Reading the interface of a nanobody designed against a UPF0235 protein

The target is UPF0235 protein E3J82_03340, from a Thorarchaeota archaeon. The site brings together its N-terminal stretch, a strand running into a loop, and a helix near the C-terminus.

Target sequence: MCPTYMSKMVVEDTADGVLLRVVVKPKSRTRTFIAEIGVESVNLNLRAPAREGKANAELLKRVAKLLKLSTADVVLVSGSKSRDKTLLIRGVMADRVLGALQAVKNNK

Starting nanobody: EVQLVESGGGLVQAGESLRLSCAASGSTSSFSVAGWYRQPPGKQREGVAAIFLNDLTAYAESVKGRFAISKANAKNTVYLQMNSLRPEDTAVYYCKVLKQGNTYWGQGTQVTVSS

Predicted starting complex, target first:
């Protein structure tokens, strides 16, 4: 098992990019994308249903847009069928990912 | 290279308080995020508290209202005030920091709470 998988930190740098741990809520009626930045993960609200592929596609697009990256730079590496997911984000550092999450949570 | 040293652990009775410190050396810049994690006997490491940019904080539900995380940027030190300790808080406590894109762990400090 990868040590970074067991770290339980919201964001973490690795040799391949930044790991971002998220917990998603599908079919959310709220407009707020980032519900909470927690100790071990970020809670995200998605509009798409939990049906295979739809919520995951929305997740990758919205994270990429938030970071001003291509969707190809945001990869779902675990949790495709789970609300608990880990993303790998290429081309940025963890500080930028965390800063962007905090800015969006504050509606900036 | 950043080195983190935790201190302040020990043996206490249920209901008592402890204050953990995590001092960083070898660095002049501020932490992006710092947190405390714990590993109870025979269990996996779990998140306890974190402090983020703009001093926003987060806590595990089991410690909300009892624990308070803080930092002193001028001293490169992160603190965890632990009040109303319970036997289930017994664990090795680790600090973890994210700094300039790197993650650093401390060596851990033992906290033991007897009934």
């Amino acid at each position: 098992m990868c040590p970074t998988y067991m770290s339980k930190m919201v964001v973490e740098d690795t040799a391949d990019g930044v790991l971002l741990r998220v917990v998603v809520k599908p079919k959310s009626r709220t407009r707020t994308f980032i519900a909470e930045i927690g100790v071990e993960s970020v809670n995200l609200n998605l509009r798409a249903p939990a049906r295979e592929g739809k919520a995951n596609a929305e997740l990758l697009k919205r994270v990429a847009k938030l970071l001003k990256l291509s969707t190809a730079d945001v990869v779902l590496v675990s949790g495709s069928k789970s609300r608990d997911k880990t993303l790998l984000i290429r081309g940025v550092m963890a500080d930028r990912v965390l800063g962007a999450l905090q800015a969006v949570k504050n509606n900036k | 290279e950043v080195q983190l040293v935790e201190s302040g652990g020990g043996l206490v009775q249920a209901g008592e308080s402890l204050r953990l410190s995590c001092a960083a050396s070898g660095s002049t810049s501020s932490f992006s995020v710092a947190g405390w994690y714990r590993q109870p006997p025979g269990k996996q490491r779990e998140g306890v508290a974190a402090i983020f940019l703009n001093d926003l904080t987060a806590y595990a539900e089991s410690v909300k209202g009892r624990f308070a995380i803080s930092k002193a940027n001028a001293k490169n030190t992160v603190y965890l005030q632990m009040n109303s300790l319970r036997p289930e808080d017994t664990a090795v406590y680790y600090c973890k920091v994210l700094k300039q894109g790197n993650t650093y762990w401390g060596q851990g400090t033992q906290v033991t709470v007897s009934s």

Numbering is sequential along each chain, with no antibody scheme. Every structure and every effect on binding here is computed, and none is measured. Each trial edits the binder and is compared with the template, the best design so far.

Up, down, or flat: binding after V33I in CDR1?

Prediction: Flat. Isoleucine lies against target M9 and L98 just as valine does, so its extra carbon finds no new partner. The starting design remains the template.

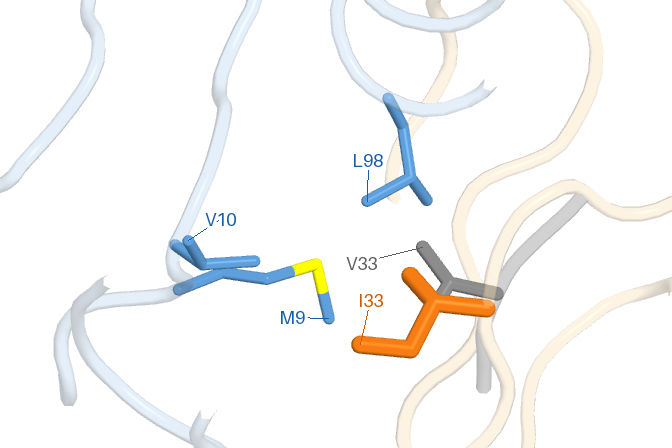
V33I beside target M9, V10 and L98, with the old side chain gray, the new one orange and target residues blue. Here and below, any dashes link polar atoms that lie close in one sampled model; the text follows the consensus of the predictions, so the two can differ.

Do S32Y in CDR1 and T103H in CDR3 help or harm binding?

Prediction: Neither, really. Binder position 32 trades a hydrogen bond to target D95 for packing against it. The histidine reaches target E12 and hydrogen-bonds to the D13 backbone, where threonine has no steady contact. Gains and losses may cancel, and neither edit is kept.

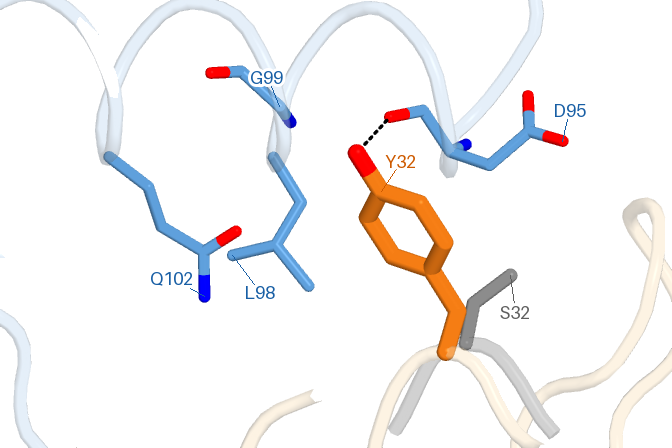
S32Y with target D95, L98, G99 and Q102.

Is binding preserved, improved, or reduced following L98N in CDR3?

Prediction: Preserved. The binder's leucine only grazes the target, while the polar asparagine meets target E12 and hydrogen-bonds to the D13 backbone. These contacts bring no clear advantage, and the template stands.

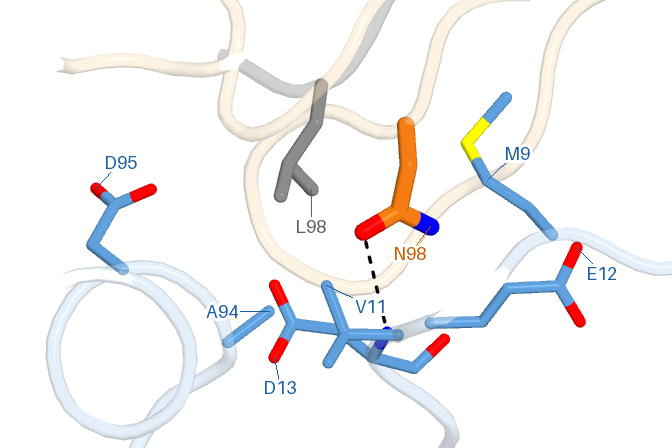
L98N with target M9, V11, E12, D13, A94 and D95.

Say the binder carries F52P in CDR2 and Q100R in CDR3. Gain, loss, or no real change?

Prediction: Loss. No reliable complex emerges, and both edits are dropped. Proline removes a ring that rests on target I37 and L98 and may distort the strand, but the arginine, replacing a barely engaged glutamine, could also contribute.

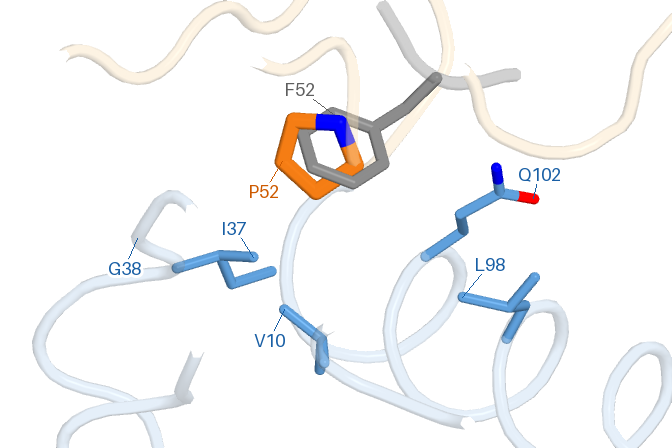
F52P with target V10, I37, G38, L98 and Q102.

Does F52M leave affinity intact?

Prediction: Affinity actually increases, and greatly. Methionine keeps target I37 and exchanges target L98 for V10. Binder Y37 gains contact with target S7 and a hydrogen bond to the K8 backbone, while binder L53 meets target D95. A flexible, unbranched chain probably fits this hydrophobic patch better than a rigid ring. This becomes the template.

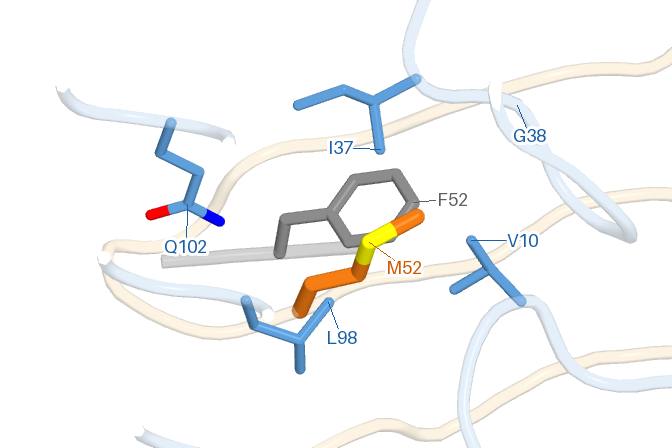
F52M with target V10, I37, G38, L98 and Q102.

Up, down, or flat: binding after S32G in CDR1 with L98Y in CDR3?

Prediction: Far down, with no dependable pose. Glycine lacks the hydroxyl that bonds to target D95, and tyrosine puts a bulky ring where leucine touches target M9. Either could be responsible, and neither is kept.

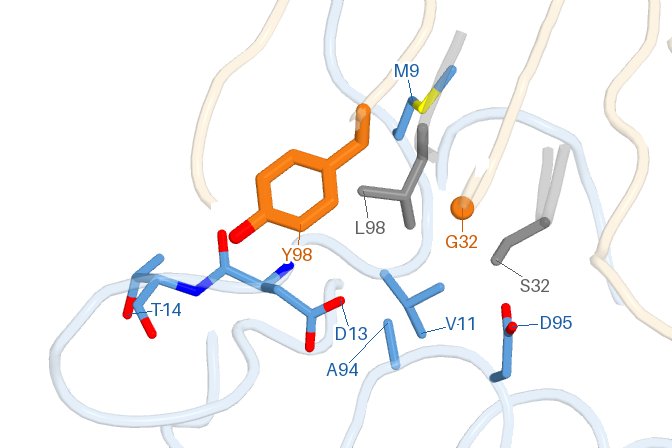
L98Y and S32G with target M9, V11, D13, T14, A94 and D95.

Do the CDR2 edits A50K and Y59D help or harm?

Prediction: They harm severely, leaving the binder's placement uncertain. The small alanine sits against target V39, where a long, charged lysine seems a poor fit. Aspartate adds another charge where tyrosine skims the same valine, so the cause is unresolved. The template stays.

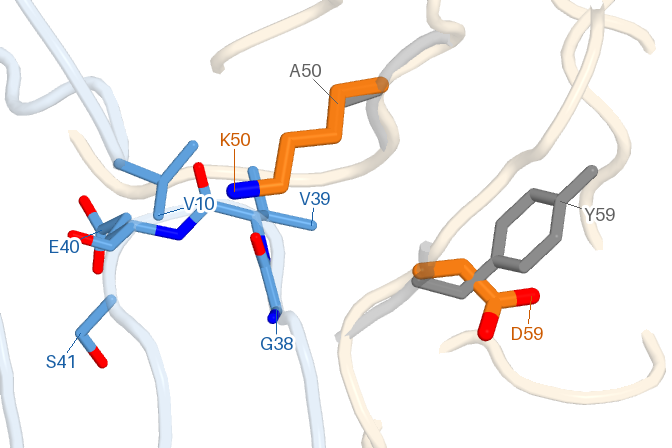
A50K and Y59D, laid onto the template's pose, with target V10, G38, V39, E40 and S41.

Is binding preserved, improved, or reduced following Y59W in CDR2 and K96V in CDR3?

Prediction: Reduced. Tryptophan, like tyrosine, hardly reaches target V39. Valine still touches target M9 but cannot make lysine's hydrogen bond to the S7 backbone, and binder Y37 and R45 lose target S7 too. That suggests position 96 matters more, without isolating it. Both edits are discarded.

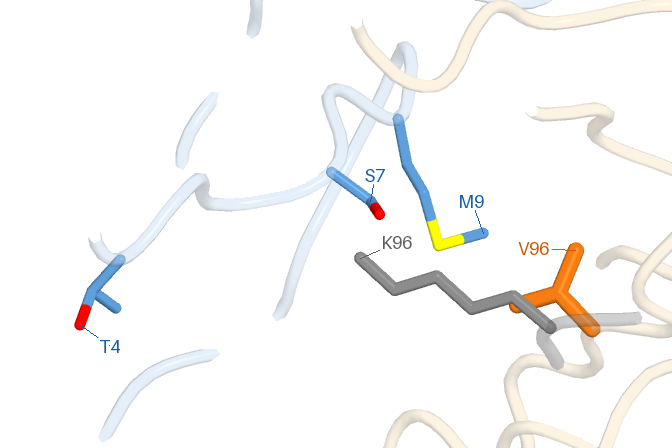
K96V with target T4, S7 and M9.

With L53I in CDR2 and Q100G in CDR3, is there gain, loss, or no real change?

Prediction: Gain. Isoleucine retains leucine's packing on target D95 and L98 and its backbone hydrogen bond to Q102. Neither residue at binder position 100 makes steady contact. Binder L98 picks up target V11 while binder M52 loses target V10. The contacts do not clearly explain the gain, and both edits join the template.

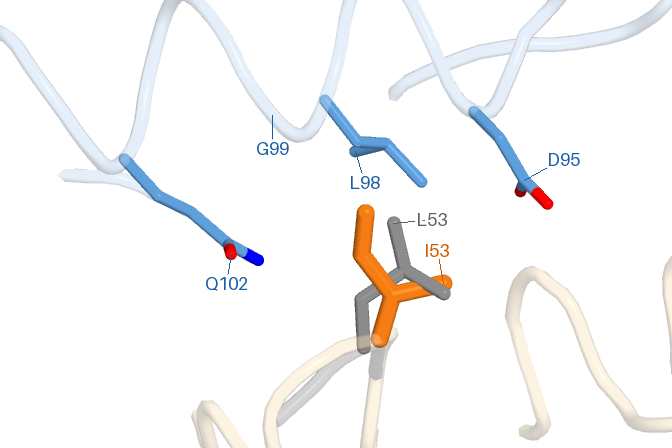
L53I with target D95, L98, G99 and Q102.

Do L56F in CDR2 and K96R in CDR3 leave affinity intact?

Prediction: Affinity actually rises. Phenylalanine offers a broader surface to leucine's partners, target I37 and Q102. Arginine keeps target M9 and the S7 backbone hydrogen bond, though lysine's salt bridge with E12 disappears. The backbone of binder G47 gains a hydrogen bond to target E40. The credit cannot be divided, and both edits enter the template.

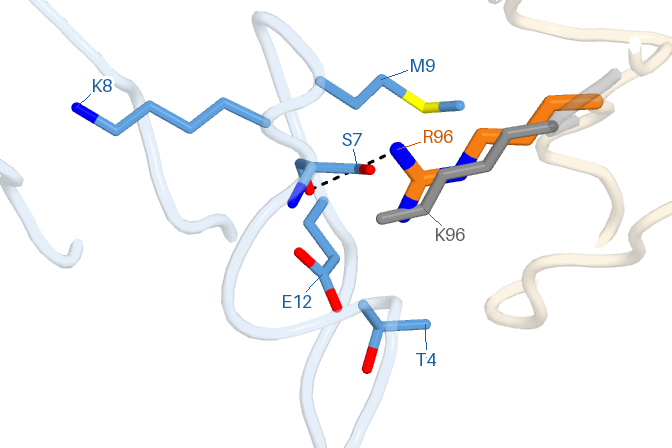
K96R with target T4, S7, K8, M9 and E12.

Up, down, or flat: binding after restoring two starting CDR2 residues, M52F and I53L?

Prediction: Sharply down. The ring touches target L98 and Q102 as well as I37, but the leucine loses target D95, L98 and the backbone bond to Q102. Binder N54 and F56 also let go of target Q102, suggesting that CDR2 is eased off the helix. The template holds.

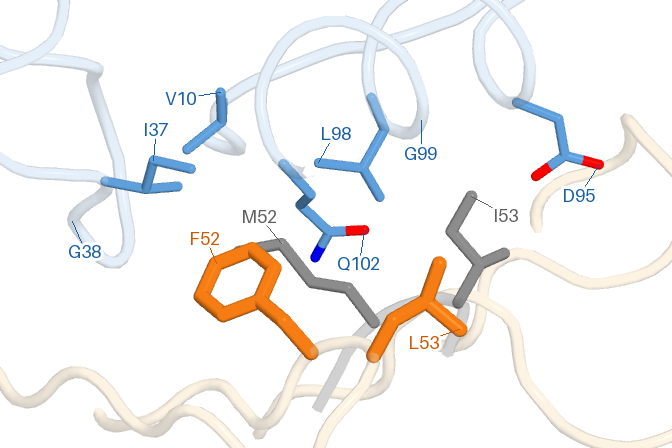
M52F and I53L with target V10, I37, G38, D95, L98, G99 and Q102.

Does M52F alone help or harm?

Prediction: It harms greatly, so this edit suffices for a large drop. Phenylalanine again touches more target residues than methionine, yet binder I53 loses target L98 and its bond to Q102, and binder L98 loses target M9. The ring appears to make contacts at its neighbors' expense. Methionine stays.

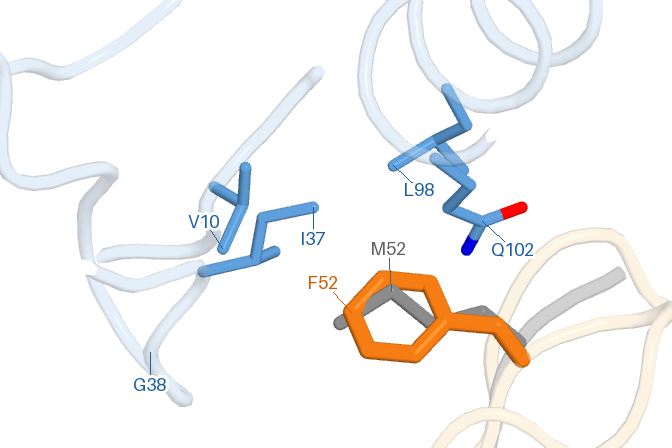
M52F with target V10, I37, G38, L98 and Q102.

Is binding preserved, improved, or reduced following F56A and R96D?

Prediction: Greatly reduced, with no convincing pose. Alanine removes the ring covering target I37 and Q102. Aspartate, short and negative, cannot donate arginine's hydrogen bond to the target S7 backbone. Both are plausible causes, and neither is adopted.

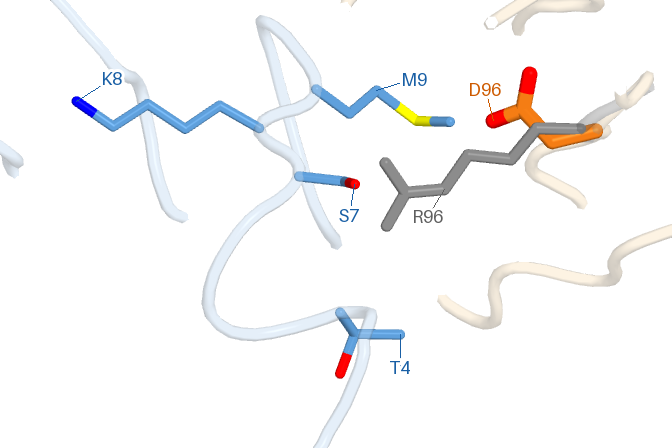
R96D, laid onto the template's pose, with target T4, S7, K8 and M9.

Say M52F comes with F56L. Gain, loss, or no real change?

Prediction: A large loss. The binder shifts, and the leucine leaves target I37 and Q102, only brushing N106. Binder Y37 loses target S7 and K8, and binder A50 loses target V39. Since M52F is costly by itself, the leucine's share is unclear. The template is unchanged.

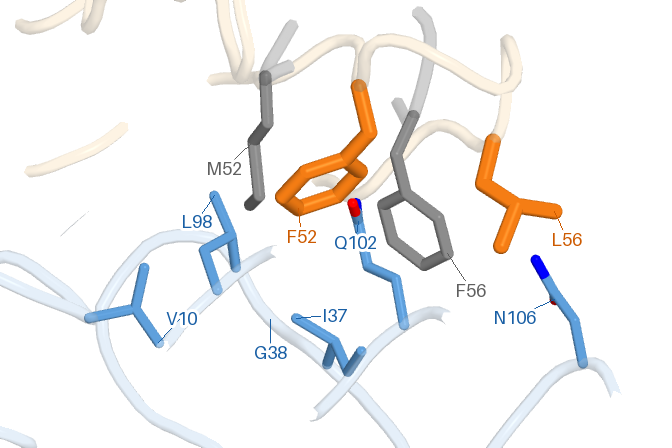
M52F and F56L with target V10, I37, G38, L98, Q102 and N106.

Do A58Y in CDR2 and G101M in CDR3 leave affinity intact?

Prediction: No, it drops steeply, and the complex cannot be modelled with confidence. Alanine nestles against target G38 and V39, probably leaving little room for tyrosine. Methionine also adds bulk, where glycine grazes target D13 and M93. Neither edit is isolated or kept.

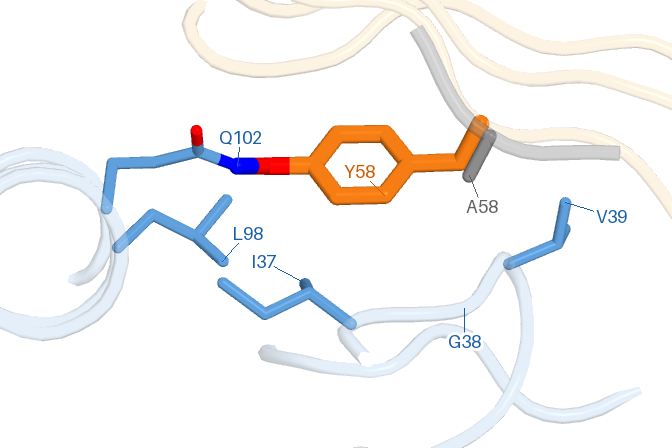
A58Y with target I37, G38, V39, L98 and Q102.

Up, down, or flat: binding after S32N?

Prediction: Far down. Asparagine is polar too, but it barely reaches target D95 and loses serine's hydrogen bond. Binder I53, N54 and L98 each lose a contact as well. Geometry seems to matter beyond polarity, although the earlier tyrosine, in another background and paired with T103H, is tolerated without that bond. Serine stays.

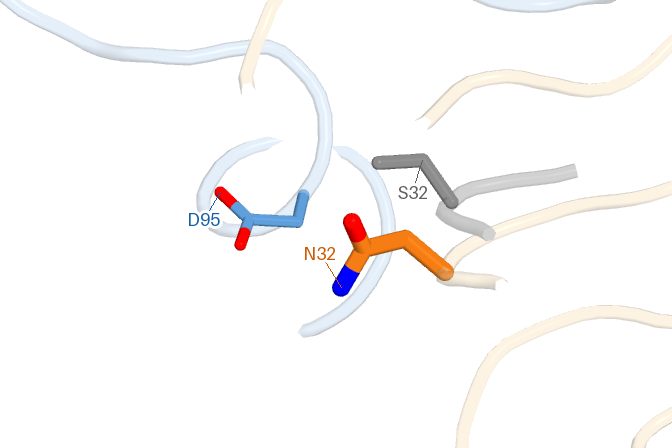
S32N with target D95.

Do S32R in CDR1 and A50T in CDR2 help or harm?

Prediction: They harm badly, and no trustworthy pose results. Arginine could in principle pair with target D95 but is much longer than serine, while branched threonine may crowd target V39. The effects cannot be separated, and the template stands.

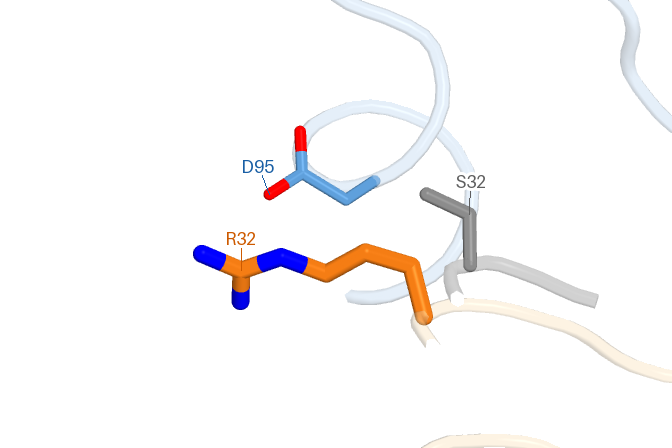
S32R with target D95.

Is binding preserved, improved, or reduced following Y59Q?

Prediction: Preserved. Both side chains only skim target E36 and V39, so the ring seems to add little. The template keeps its tyrosine.

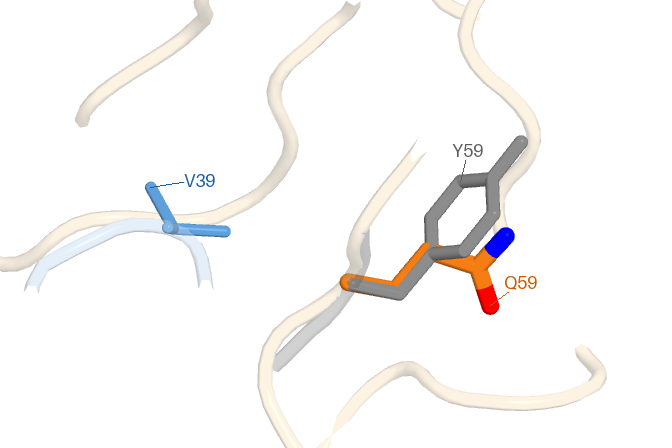
Y59Q with target V39.

The best design overall carries F52M, L53I, L56F, K96R and Q100G. It has a confidently modelled interface and is predicted to bind far better than the start.

Final nanobody: EVQLVESGGGLVQAGESLRLSCAASGSTSSFSVAGWYRQPPGKQREGVAAIMINDFTAYAESVKGRFAISKANAKNTVYLQMNSLRPEDTAVYYCRVLKGGNTYWGQGTQVTVSS

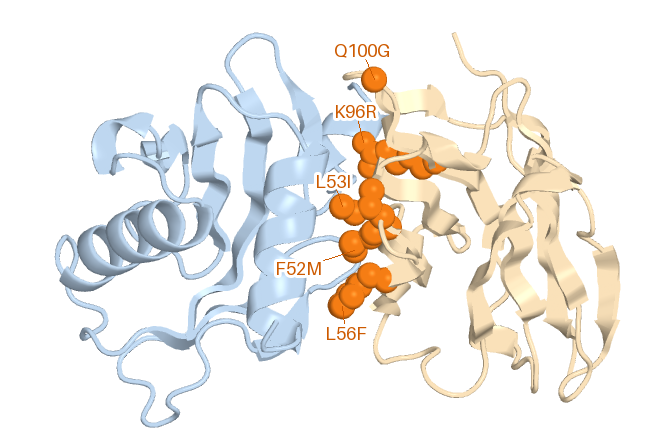
The whole final complex, with the target pale blue, the binder pale orange and side chains that differ from the start as orange spheres.

What does this target want from a binder? The predictions most clearly favor flexible methionine over phenylalanine at binder position 52, against target I37. Nearby they favor hydrophobic I53 and aromatic F56, which join binder N54 in holding the helix around target Q102, though both edits arrive in pairs. They also favor binder S32 hydrogen-bonding to target D95, and a long, positive donor at position 96 reaching the target S7 backbone. Binder V33 and L98 cover target M9, while framework Y37, G47 and W105 meet target K8, E40 and S7, respectively.

The predictions argue against phenylalanine at binder position 52 and asparagine at 32. On weaker evidence from paired edits, they discourage enlarging binder A50 and A58 beside target V39, or putting short side chains at 56 and 96. Isoleucine at 33 and glutamine at 59 make little computed difference. More contacts at one position need not improve predicted binding, especially if its neighbors lose theirs.